# Side-chain swaps in a nanobody modelled against a Clostridiaceae thioredoxin

The target is a thioredoxin from Clostridiaceae, one of a family of small disulfide-reducing proteins.

Target sequence: MLEVNGLNFDKEVLGEGKLVVADFWASWCNPCKMLMSILSEVSEEMGEKVKFVKINVEDNPQLAQKFNVKNLPTLMVFNEGELKDMMVGFKPKPQVKSFVQKNL

The binder is a 119-residue nanobody, numbered sequentially along its chain rather than by an antibody scheme.

Starting sequence: QVQLVESGGGLVQAGGSLRLSCAASGSAVNIPYSGWYRQAPGKQRELVAAIYLAGIKKYADSVKGRFTISRDNAKNTVYLQMNSLKPGDTAVYYCNLARLRGHIIIIYWGQGTQVTVSS

The predicted pose of the binder on its target:
């Protein structure tokens, strides 16, 4: 998954034409690591229609503040540069796929 | 619910020292992460130091060898010892901590304490 930070967020997330799923995470967050394994699998299955990116909140506190990220993990869906949907906390793969698919 | 109160900021001459404290109140259990951040006027907030559940510490390159993060679990307090202070260290300093509850991490921030380093 592409690493996004304050330098490339506008280009890679807001400037992307297809649906973007952004995973807000931290290296010390075990539920985040569990979700990343699931997102890797979902990305392989859906990557033609959906761009998956990750945003480390420890390294990017300004992005986390901008989107009011107070819980981890948090998935945010962006479409045409606008925040469309959000999921908080770890969920099993079927629920993650359903969350992404309902936003296509 | 956790509330964080920073203290220990103030005005200090270059080369001096300050010790910041971040006291956590409420139900502050299962804390895998605590960090100190700073924000100078017109700049983005940046990580200064972090301490993890295992006691591993991380520092920004600009403060390595001068700042030390530590934690007193009995007092639910995280400290930042700042030595050899420089005018470039002038900023509002914020602490945060992360609380694990189930499969969710909840992040809490303090209100900030001003540190001013005069030349």
């Amino acid at each position: 998954m592409l690493e996004v930070n304050g330098l490339n967020f506008d280009k890679e997330v807001l400037g992307e034409g297809k649906l973007v799923v952004a995973d807000f995470w931290a290296s010390w967050c075990n539920p985040c690591k569990m979700l990343m394994s699931i997102l890797s699998e979902v990305s392989e299955e859906m990557g033609e229609k959906v761009k998956f990116v990750k945003i480390n909140v420890e390294d990017n506190p300004q992005l986390a503040q901008k989107f009011n990220v107070k819980n981890l993990p948090t998935l945010m869906v962006f479409n045409e540069g606008e925040l469309k949907d959000m999921m908080v906390g770890f969920k099993p793969k079927p629920q993650v796929k359903s969350f992404v698919q309902k936003n296509l | 619910q956790v509330q964080l109160v920073e203290s220990g900021g103030g005005l200090v001459q270059a080369g001096g020292s300050l010790r910041l404290s971040c006291a956590a109140s409420g139900s502050a259990v299962n804390i895998p992460y605590s960090g100190w951040y700073r924000q100078a006027p017109g700049k983005q907030r940046e990580l200064v130091a972090a301490i993890y559940l295992a006691g591993i510490k991380k520092y920004a390159d600009s403060v390595k060898g001068r700042f030390t993060i530590s934690r007193d679990n009995a007092k639910n307090t995280v400290y930042l010892q700042m030595n050899s202070l420089k005018p470039g260290d002038t900023a509002v300093y914020y602490c945060n901590l992360a609380r694990l509850r189930g499969h969710i991490i909840i992040i809490y921030w303090g209100q900030g304490t001003q540190v001013t380093v005069s030349s």

The site on the target is mostly loops, comprising Ser27 to Cys29, Glu58 and Asp59, Val69 to Pro73, and Gly89 and Phe90, bordered by helical Pro31, Pro61, Gln62 and Gln65 and by Val88 in a strand. All structures here are computed, and every effect on binding is a prediction drawn from them, not a measurement. Each mutant carries several swaps in the binder and is compared with the baseline, the best design up to that point.

## 1. Positions 33 and 104

Carrying tyrosine 33 to phenylalanine and isoleucine 104 to phenylalanine, the binder is predicted to bind about as well as the baseline, which stands. In CDR1, Phe33 still rests against the target's Trp28 and Glu58, suggesting that the hydroxyl is dispensable here. In CDR3, Phe104 keeps the target's Asn71 but leaves Gly89. The binder's Lys58 loses its salt bridge to target Asp59, perhaps offset by framework Tyr37 hydrogen-bonding to the target's Glu58 backbone and Trp109 meeting its Pro61.

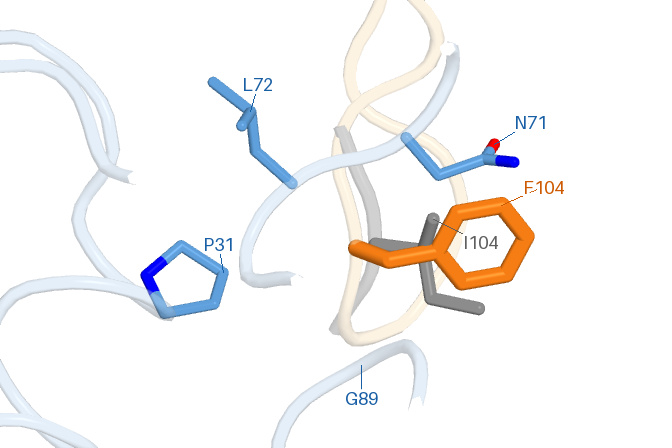
Isoleucine 104 to phenylalanine, with the old side chain gray, the new one orange, and target Pro31, Asn71, Leu72 and Gly89 blue. The close-ups each come from a single predicted structure, whose polar contacts are dashed; only those that persist from model to model count as bonds in the text.

## 2. Positions 98 and 103

In silico, the mutant with alanine 98 to aspartate and histidine 103 to isoleucine falls far below the baseline in affinity. No reliable complex emerges, so only the old CDR3 contacts offer clues. Ala98 lies against the target's Trp28, whereas His103 merely grazes the patch around its Phe90. Pressing a carboxylate against an indole is plausibly costly, though neither swap is tested alone.

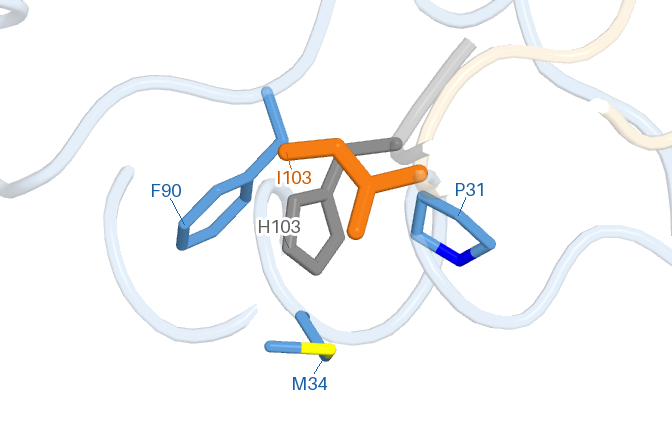
Histidine 103 to isoleucine near target Pro31, Met34 and Phe90.

## 3. Positions 33, 50, 52 and 106

Swapping tyrosine 33 to tryptophan, alanine 50 to proline, tyrosine 52 to proline and isoleucine 106 to leucine yields a binder expected to grip less firmly than the baseline. Its placement is uncertain. In CDR2, Tyr52 had covered the target's Trp28 and hydrogen-bonded to its Glu58, while Ala50 and Ile106 were peripheral. Proline cannot donate that bond, and two prolines may distort CDR2.

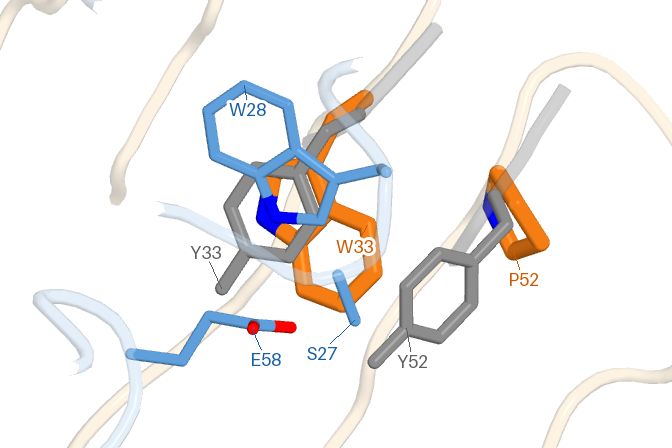
Tyrosine 33 to tryptophan and tyrosine 52 to proline beside target Ser27, Trp28 and Glu58.

## 4. Positions 33 and 98

Tyrosine 33 to arginine and alanine 98 to leucine, placed in the baseline, shift predicted binding very unfavorably, leaving no trustworthy pose. Both original residues touch the target's Trp28. Arginine might seem suited to the nearby target Glu58, but it removes an aromatic ring, and leucine may crowd a space that fits alanine.

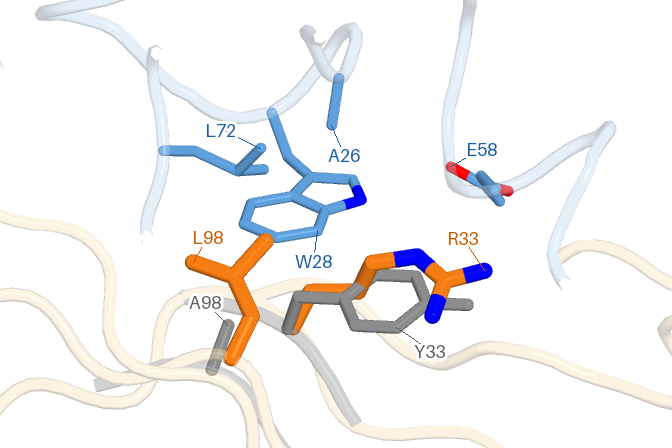
Tyrosine 33 to arginine and alanine 98 to leucine, laid onto the baseline pose near target Trp28, Glu58 and Leu72.

## 5. Positions 50, 52, 103 and 104

With alanine 50 to glutamate, tyrosine 52 to glycine, histidine 103 to asparagine and isoleucine 104 to leucine, the binder is impaired in modelled binding, and its position is unresolved. Glycine removes the side chain that met the target's Trp28, and Glu50 could repel the target's Glu58. The effects of the CDR3 swaps cannot be separated from these.

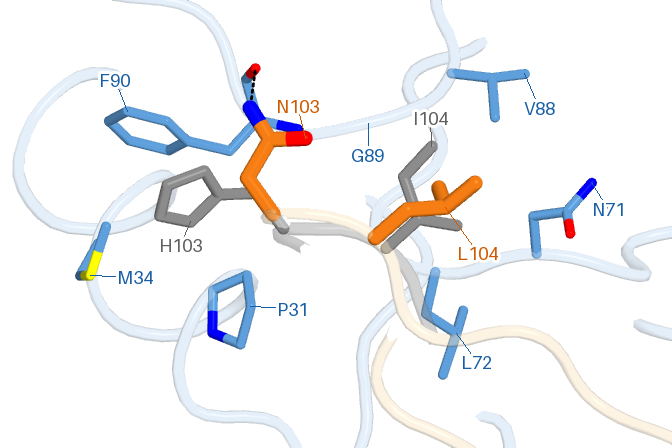
Histidine 103 to asparagine and isoleucine 104 to leucine near target Asn71, Gly89 and Phe90.

## 6. Positions 103 and 105

For the mutant with histidine 103 to asparagine and isoleucine 105 to valine, computed affinity improves, and it becomes the baseline. Where histidine only brushed the target, Asn103 settles against target Phe90 and forms a main-chain hydrogen bond with it. Val105 gives up side-chain contact with target Leu72 but keeps their backbone bond, and still touches the target's Trp28 and Cys29. The smaller residues may let CDR3 sit closer, although the credit belongs to the pair.

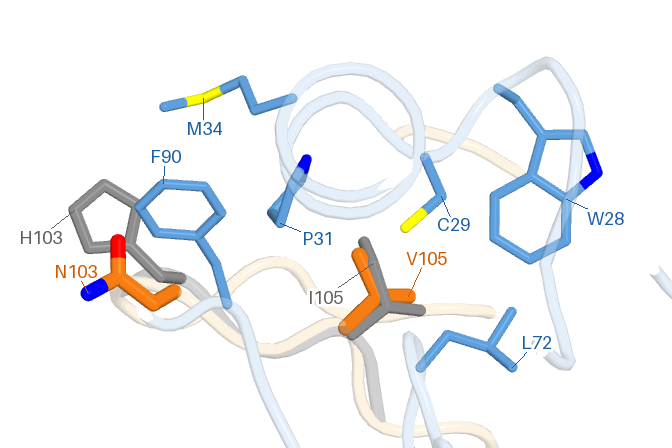
Isoleucine 105 to valine and histidine 103 to asparagine among target Trp28, Cys29, Leu72 and Phe90.

## 7. Positions 102 and 103

Glycine 102 to methionine and asparagine 103 to methionine yield a binder predicted to grip about as firmly as the baseline, which is retained. Met102 finds no lasting partner. Met103 loses the backbone bond to target Phe90 but spreads over the target's Pro31, Met34 and Phe90, so hydrophobic contact apparently compensates.

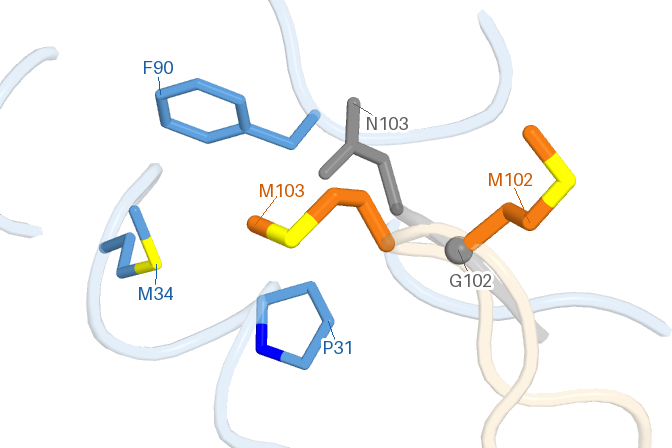
Asparagine 103 to methionine and glycine 102 to methionine beside target Pro31, Met34 and Phe90.

## 8. Positions 33, 103, 104 and 107

Tyrosine 33 to tryptophan, asparagine 103 to glycine, isoleucine 104 to arginine and isoleucine 107 to leucine together shift modelled binding unfavorably. In this baseline Tyr33 both touches and hydrogen-bonds to target Glu58, whereas Trp33 meets only target Trp28. The binder's Leu47 also leaves Glu58, though its Tyr37 bonds to that residue's backbone. Gly103 keeps the main-chain bond to target Phe90 but has no side chain to lay against it. Arg104 adds a hydrogen bond to target Asn71, and Leu107 adds contact with target Trp28 and Lys70, yet the losses seem to outweigh these gains.

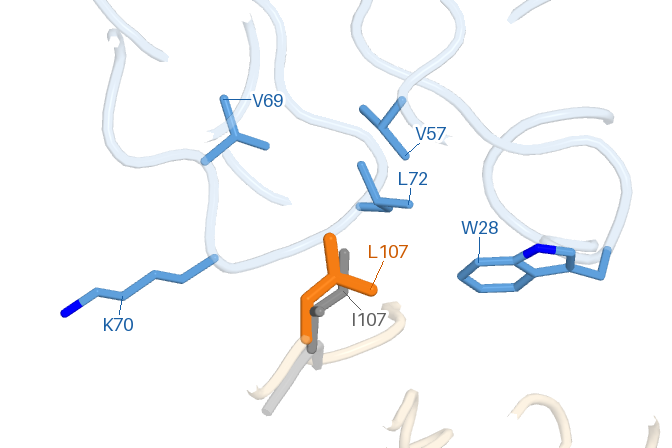
Isoleucine 107 to leucine among target Trp28, Lys70 and Leu72.

## 9. Positions 103 and 104

Carrying asparagine 103 to proline and isoleucine 104 to glutamine, the binder is predicted to bind more weakly than the baseline. Pro103 preserves the interactions with target Phe90, and Gln104 adds a hydrogen bond to target Asn71, so the contacts do not explain the decline. Loop strain or the cost of desolvating glutamine might.

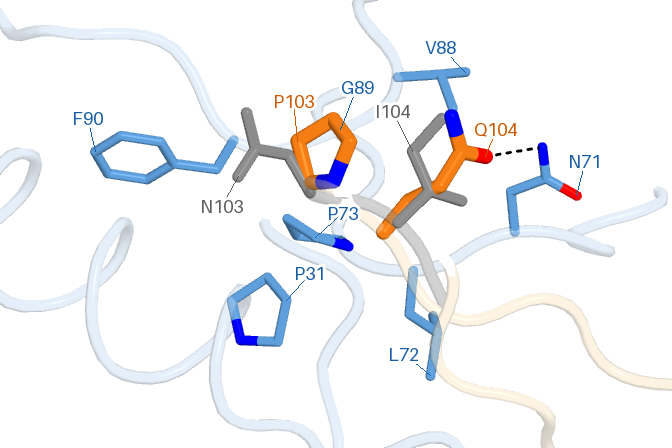
Asparagine 103 to proline and isoleucine 104 to glutamine near target Asn71, Gly89 and Phe90.

## 10. Positions 52 and 105

In silico, the mutant with tyrosine 52 to tryptophan and valine 105 to tryptophan declines steeply in affinity and has no dependable pose. Both original residues border the target's Trp28, and Val105 also lies against its Cys29 while bonded to the backbone of its Leu72. An indole probably overfills that space, though Trp52 may contribute.

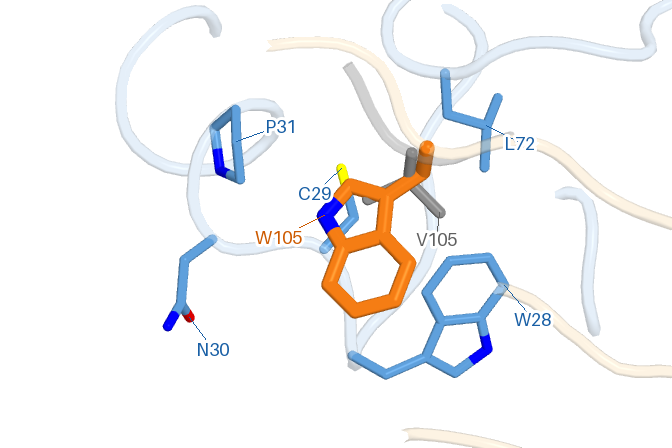
Valine 105 to tryptophan near target Trp28, Cys29, Pro31 and Leu72.

## 11. Positions 33 and 107

Tyrosine 33 to aspartate and isoleucine 107 to leucine yield a binder expected to grip far less firmly, with no credible placement. Leu107 was accommodated in mutant 8, so suspicion falls on Asp33, which strips a ring from the target's Trp28 and brings negative charge toward its Glu58.

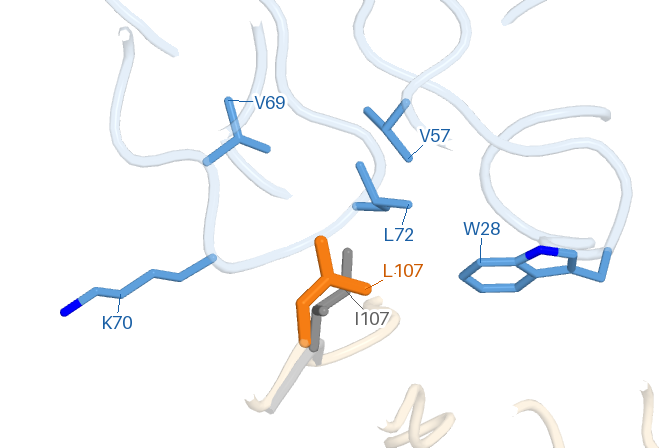
Isoleucine 107 to leucine near target Trp28, Val69, Lys70 and Leu72.

## 12. Positions 32, 52, 103 and 107

Proline 32 to aspartate, tyrosine 52 to phenylalanine, asparagine 103 to arginine and isoleucine 107 to threonine, placed in the baseline, shift predicted binding sharply for the worse. The complex is poorly defined, and no single cause stands out. Phe52 cannot hydrogen-bond to target Glu58, Thr107 offers target Leu72 less nonpolar surface, and charges arrive near the target's Trp28 and Phe90.

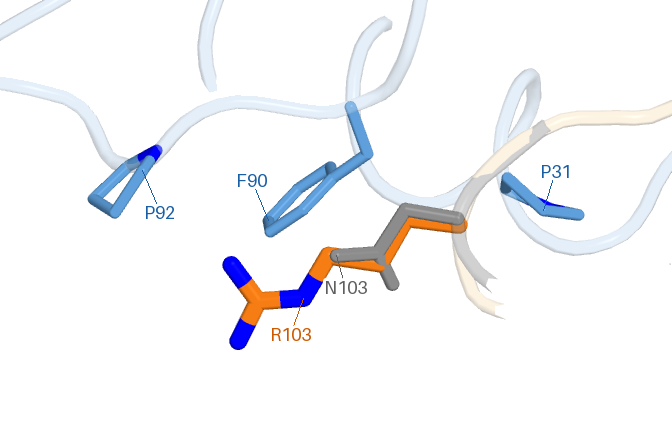
Asparagine 103 to arginine near target Pro31, Phe90 and Pro92.

## 13. Positions 52 and 104

With tyrosine 52 to arginine and isoleucine 104 to valine, the binder is greatly improved in predicted binding and becomes the baseline. Arg52 stays against the target's Trp28, where a cation can interact well with the ring. It drops tyrosine's hydrogen bond to target Glu58, but the binder's Lys58 gains a salt bridge to that residue. Val104 touches target Gly89 as well as Asn71. Positive charge near the acidic loop and a closer CDR3 fit may both help.

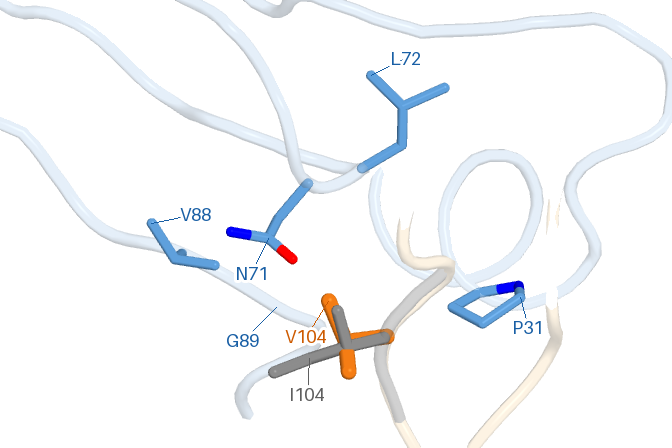
Isoleucine 104 to valine beside target Asn71, Val88 and Gly89.

## 14. Positions 33 and 100

For the mutant with tyrosine 33 to isoleucine and leucine 100 to phenylalanine, computed affinity drops far below the baseline, and no convincing pose remains. Isoleucine lacks the flat face that Tyr33 presents to the target's Trp28 and Glu58. Phenylalanine may also be too bulky where Leu100 meets target Pro31.

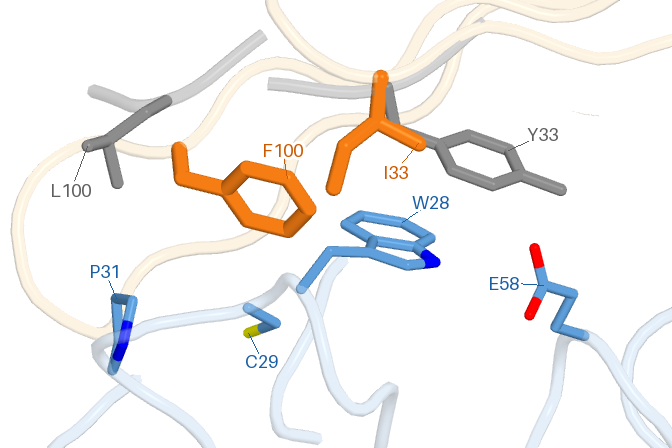
Tyrosine 33 to isoleucine and leucine 100 to phenylalanine, laid onto the baseline pose near target Trp28, Pro31 and Glu58.

## 15. Positions 105 and 106

Valine 105 to proline and isoleucine 106 to valine yield a binder predicted to hold the target much less firmly, without a settled orientation. Ile106 only skims the target's Lys70 and Asn71, whereas Val105 pairs with the backbone of its Leu72. Proline has no amide hydrogen and restricts the main chain, making it the likelier cause.

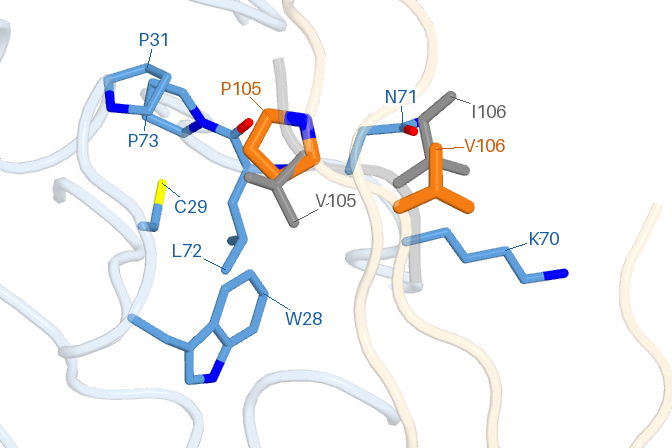
Valine 105 to proline and isoleucine 106 to valine near target Cys29, Lys70, Asn71 and Leu72.

## 16. Positions 103 and 104

Asparagine 103 to leucine and valine 104 to threonine leave modelled binding roughly where it was, and the baseline is kept. Leu103 retains the main-chain bond to target Phe90, trading asparagine's additional hydrogen bond there for contact with target Met34. Thr104 holds target Asn71 but loses Gly89. The exchanges appear to balance.

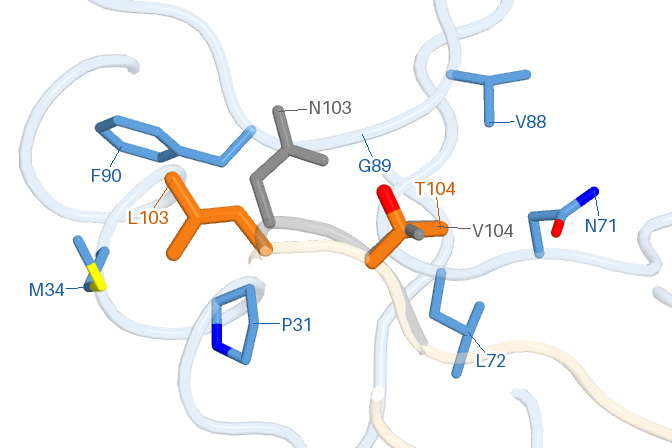
Asparagine 103 to leucine and valine 104 to threonine near target Met34, Asn71, Gly89 and Phe90.

## 17. Positions 32, 34, 53 and 107

Carrying proline 32 to valine, serine 34 to tryptophan, leucine 53 to lysine and isoleucine 107 to leucine, the binder is improved in predicted binding, and all four swaps enter the baseline. Leu107 keeps the backbone bond to target Lys70 and the contacts with Trp28 and Lys70, and now reaches the target's Leu72. Val32 remains marginal to target Trp28, and Trp34 and Lys53 make no persistent contact. Leucine's fit is the visible change, but indirect effects of the others cannot be excluded.

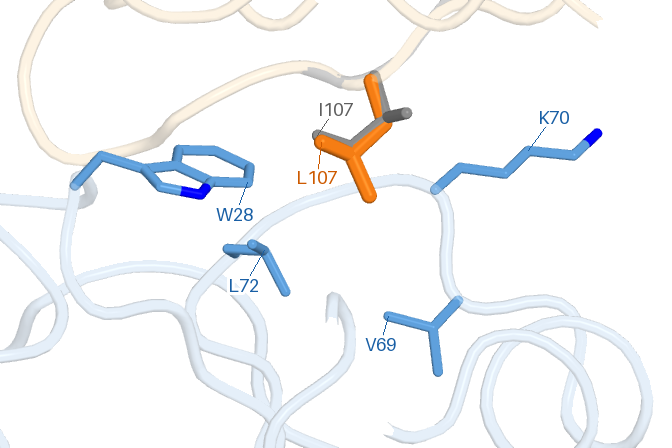
Isoleucine 107 to leucine against target Trp28, Val69, Lys70 and Leu72.

## 18. Positions 33 and 105

In silico, the mutant with tyrosine 33 to aspartate and valine 105 to proline has far lower affinity than the baseline and cannot be placed reliably. Each swap appeared in an earlier steep decline. Together they probably disrupt both the contact with target Trp28 and Glu58 and the backbone pairing with target Leu72.

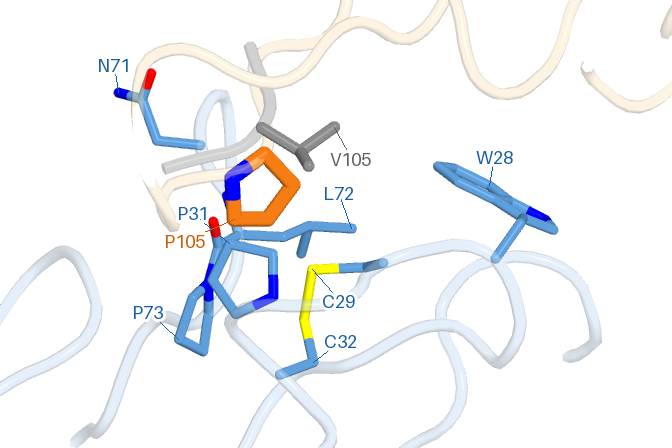
Valine 105 to proline, laid onto the baseline pose near target Cys29, Pro31 and Leu72.

## 19. Positions 29 and 54

Valine 29 to tyrosine and alanine 54 to serine yield a binder expected to grip about as firmly as the baseline, so neither is kept. These CDR1 and CDR2 positions make no sustained contact with the target before or after, consistent with the lack of effect.

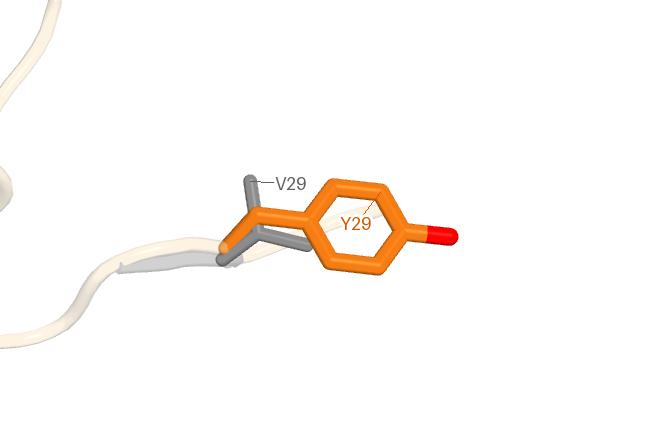
Valine 29 to tyrosine, with no target residue close enough to be drawn.

## What the target wants from a binder

The best design is mutant 17, which also inherits the swaps of mutants 6 and 13. It has a confidently modelled interface and is predicted to bind far better than the starting nanobody.

Final sequence: QVQLVESGGGLVQAGGSLRLSCAASGSAVNIVYWGWYRQAPGKQRELVAAIRKAGIKKYADSVKGRFTISRDNAKNTVYLQMNSLKPGDTAVYYCNLARLRGNVVILYWGQGTQVTVSS

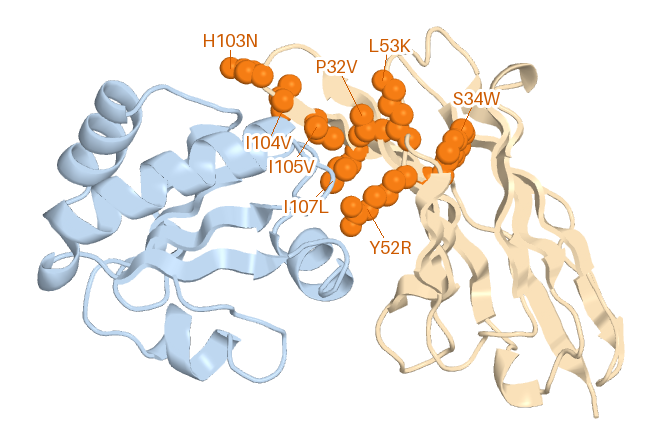
The final complex, with the target pale blue, the binder pale orange, and side chains that differ from the start as orange spheres.

The predictions favor surrounding the target's Trp28 with the binder's Tyr33, Arg52, Ala98 and Leu107. Position 33 appears to want a tyrosine-sized ring, and position 98 a small side chain. Positive charge suits the neighborhood of the acidic loop: binder Lys58 bridges to target Glu58 and Asp59, while Arg52 hydrogen-bonds to target Ser27. Framework Tyr37, Gln44, Arg45 and Leu47 extend the interface over the target's Glu58, Pro61, Gln62 and Gln65.

In CDR3, the models favor backbone bonds from binder positions 103, 105 and 107 to target Phe90, Leu72 and Lys70, respectively, with compact valines at 104 and 105 and Leu100 against target Pro31. Position 103 is more permissive, with methionine and leucine mutants matching their asparagine baselines. Although every swap was tested in company, the predictions argue against acidic residues near the target's Trp28 and Glu58, nonaromatic residues or tryptophan at binder position 33, long polar side chains at 104, and proline or tryptophan at 105.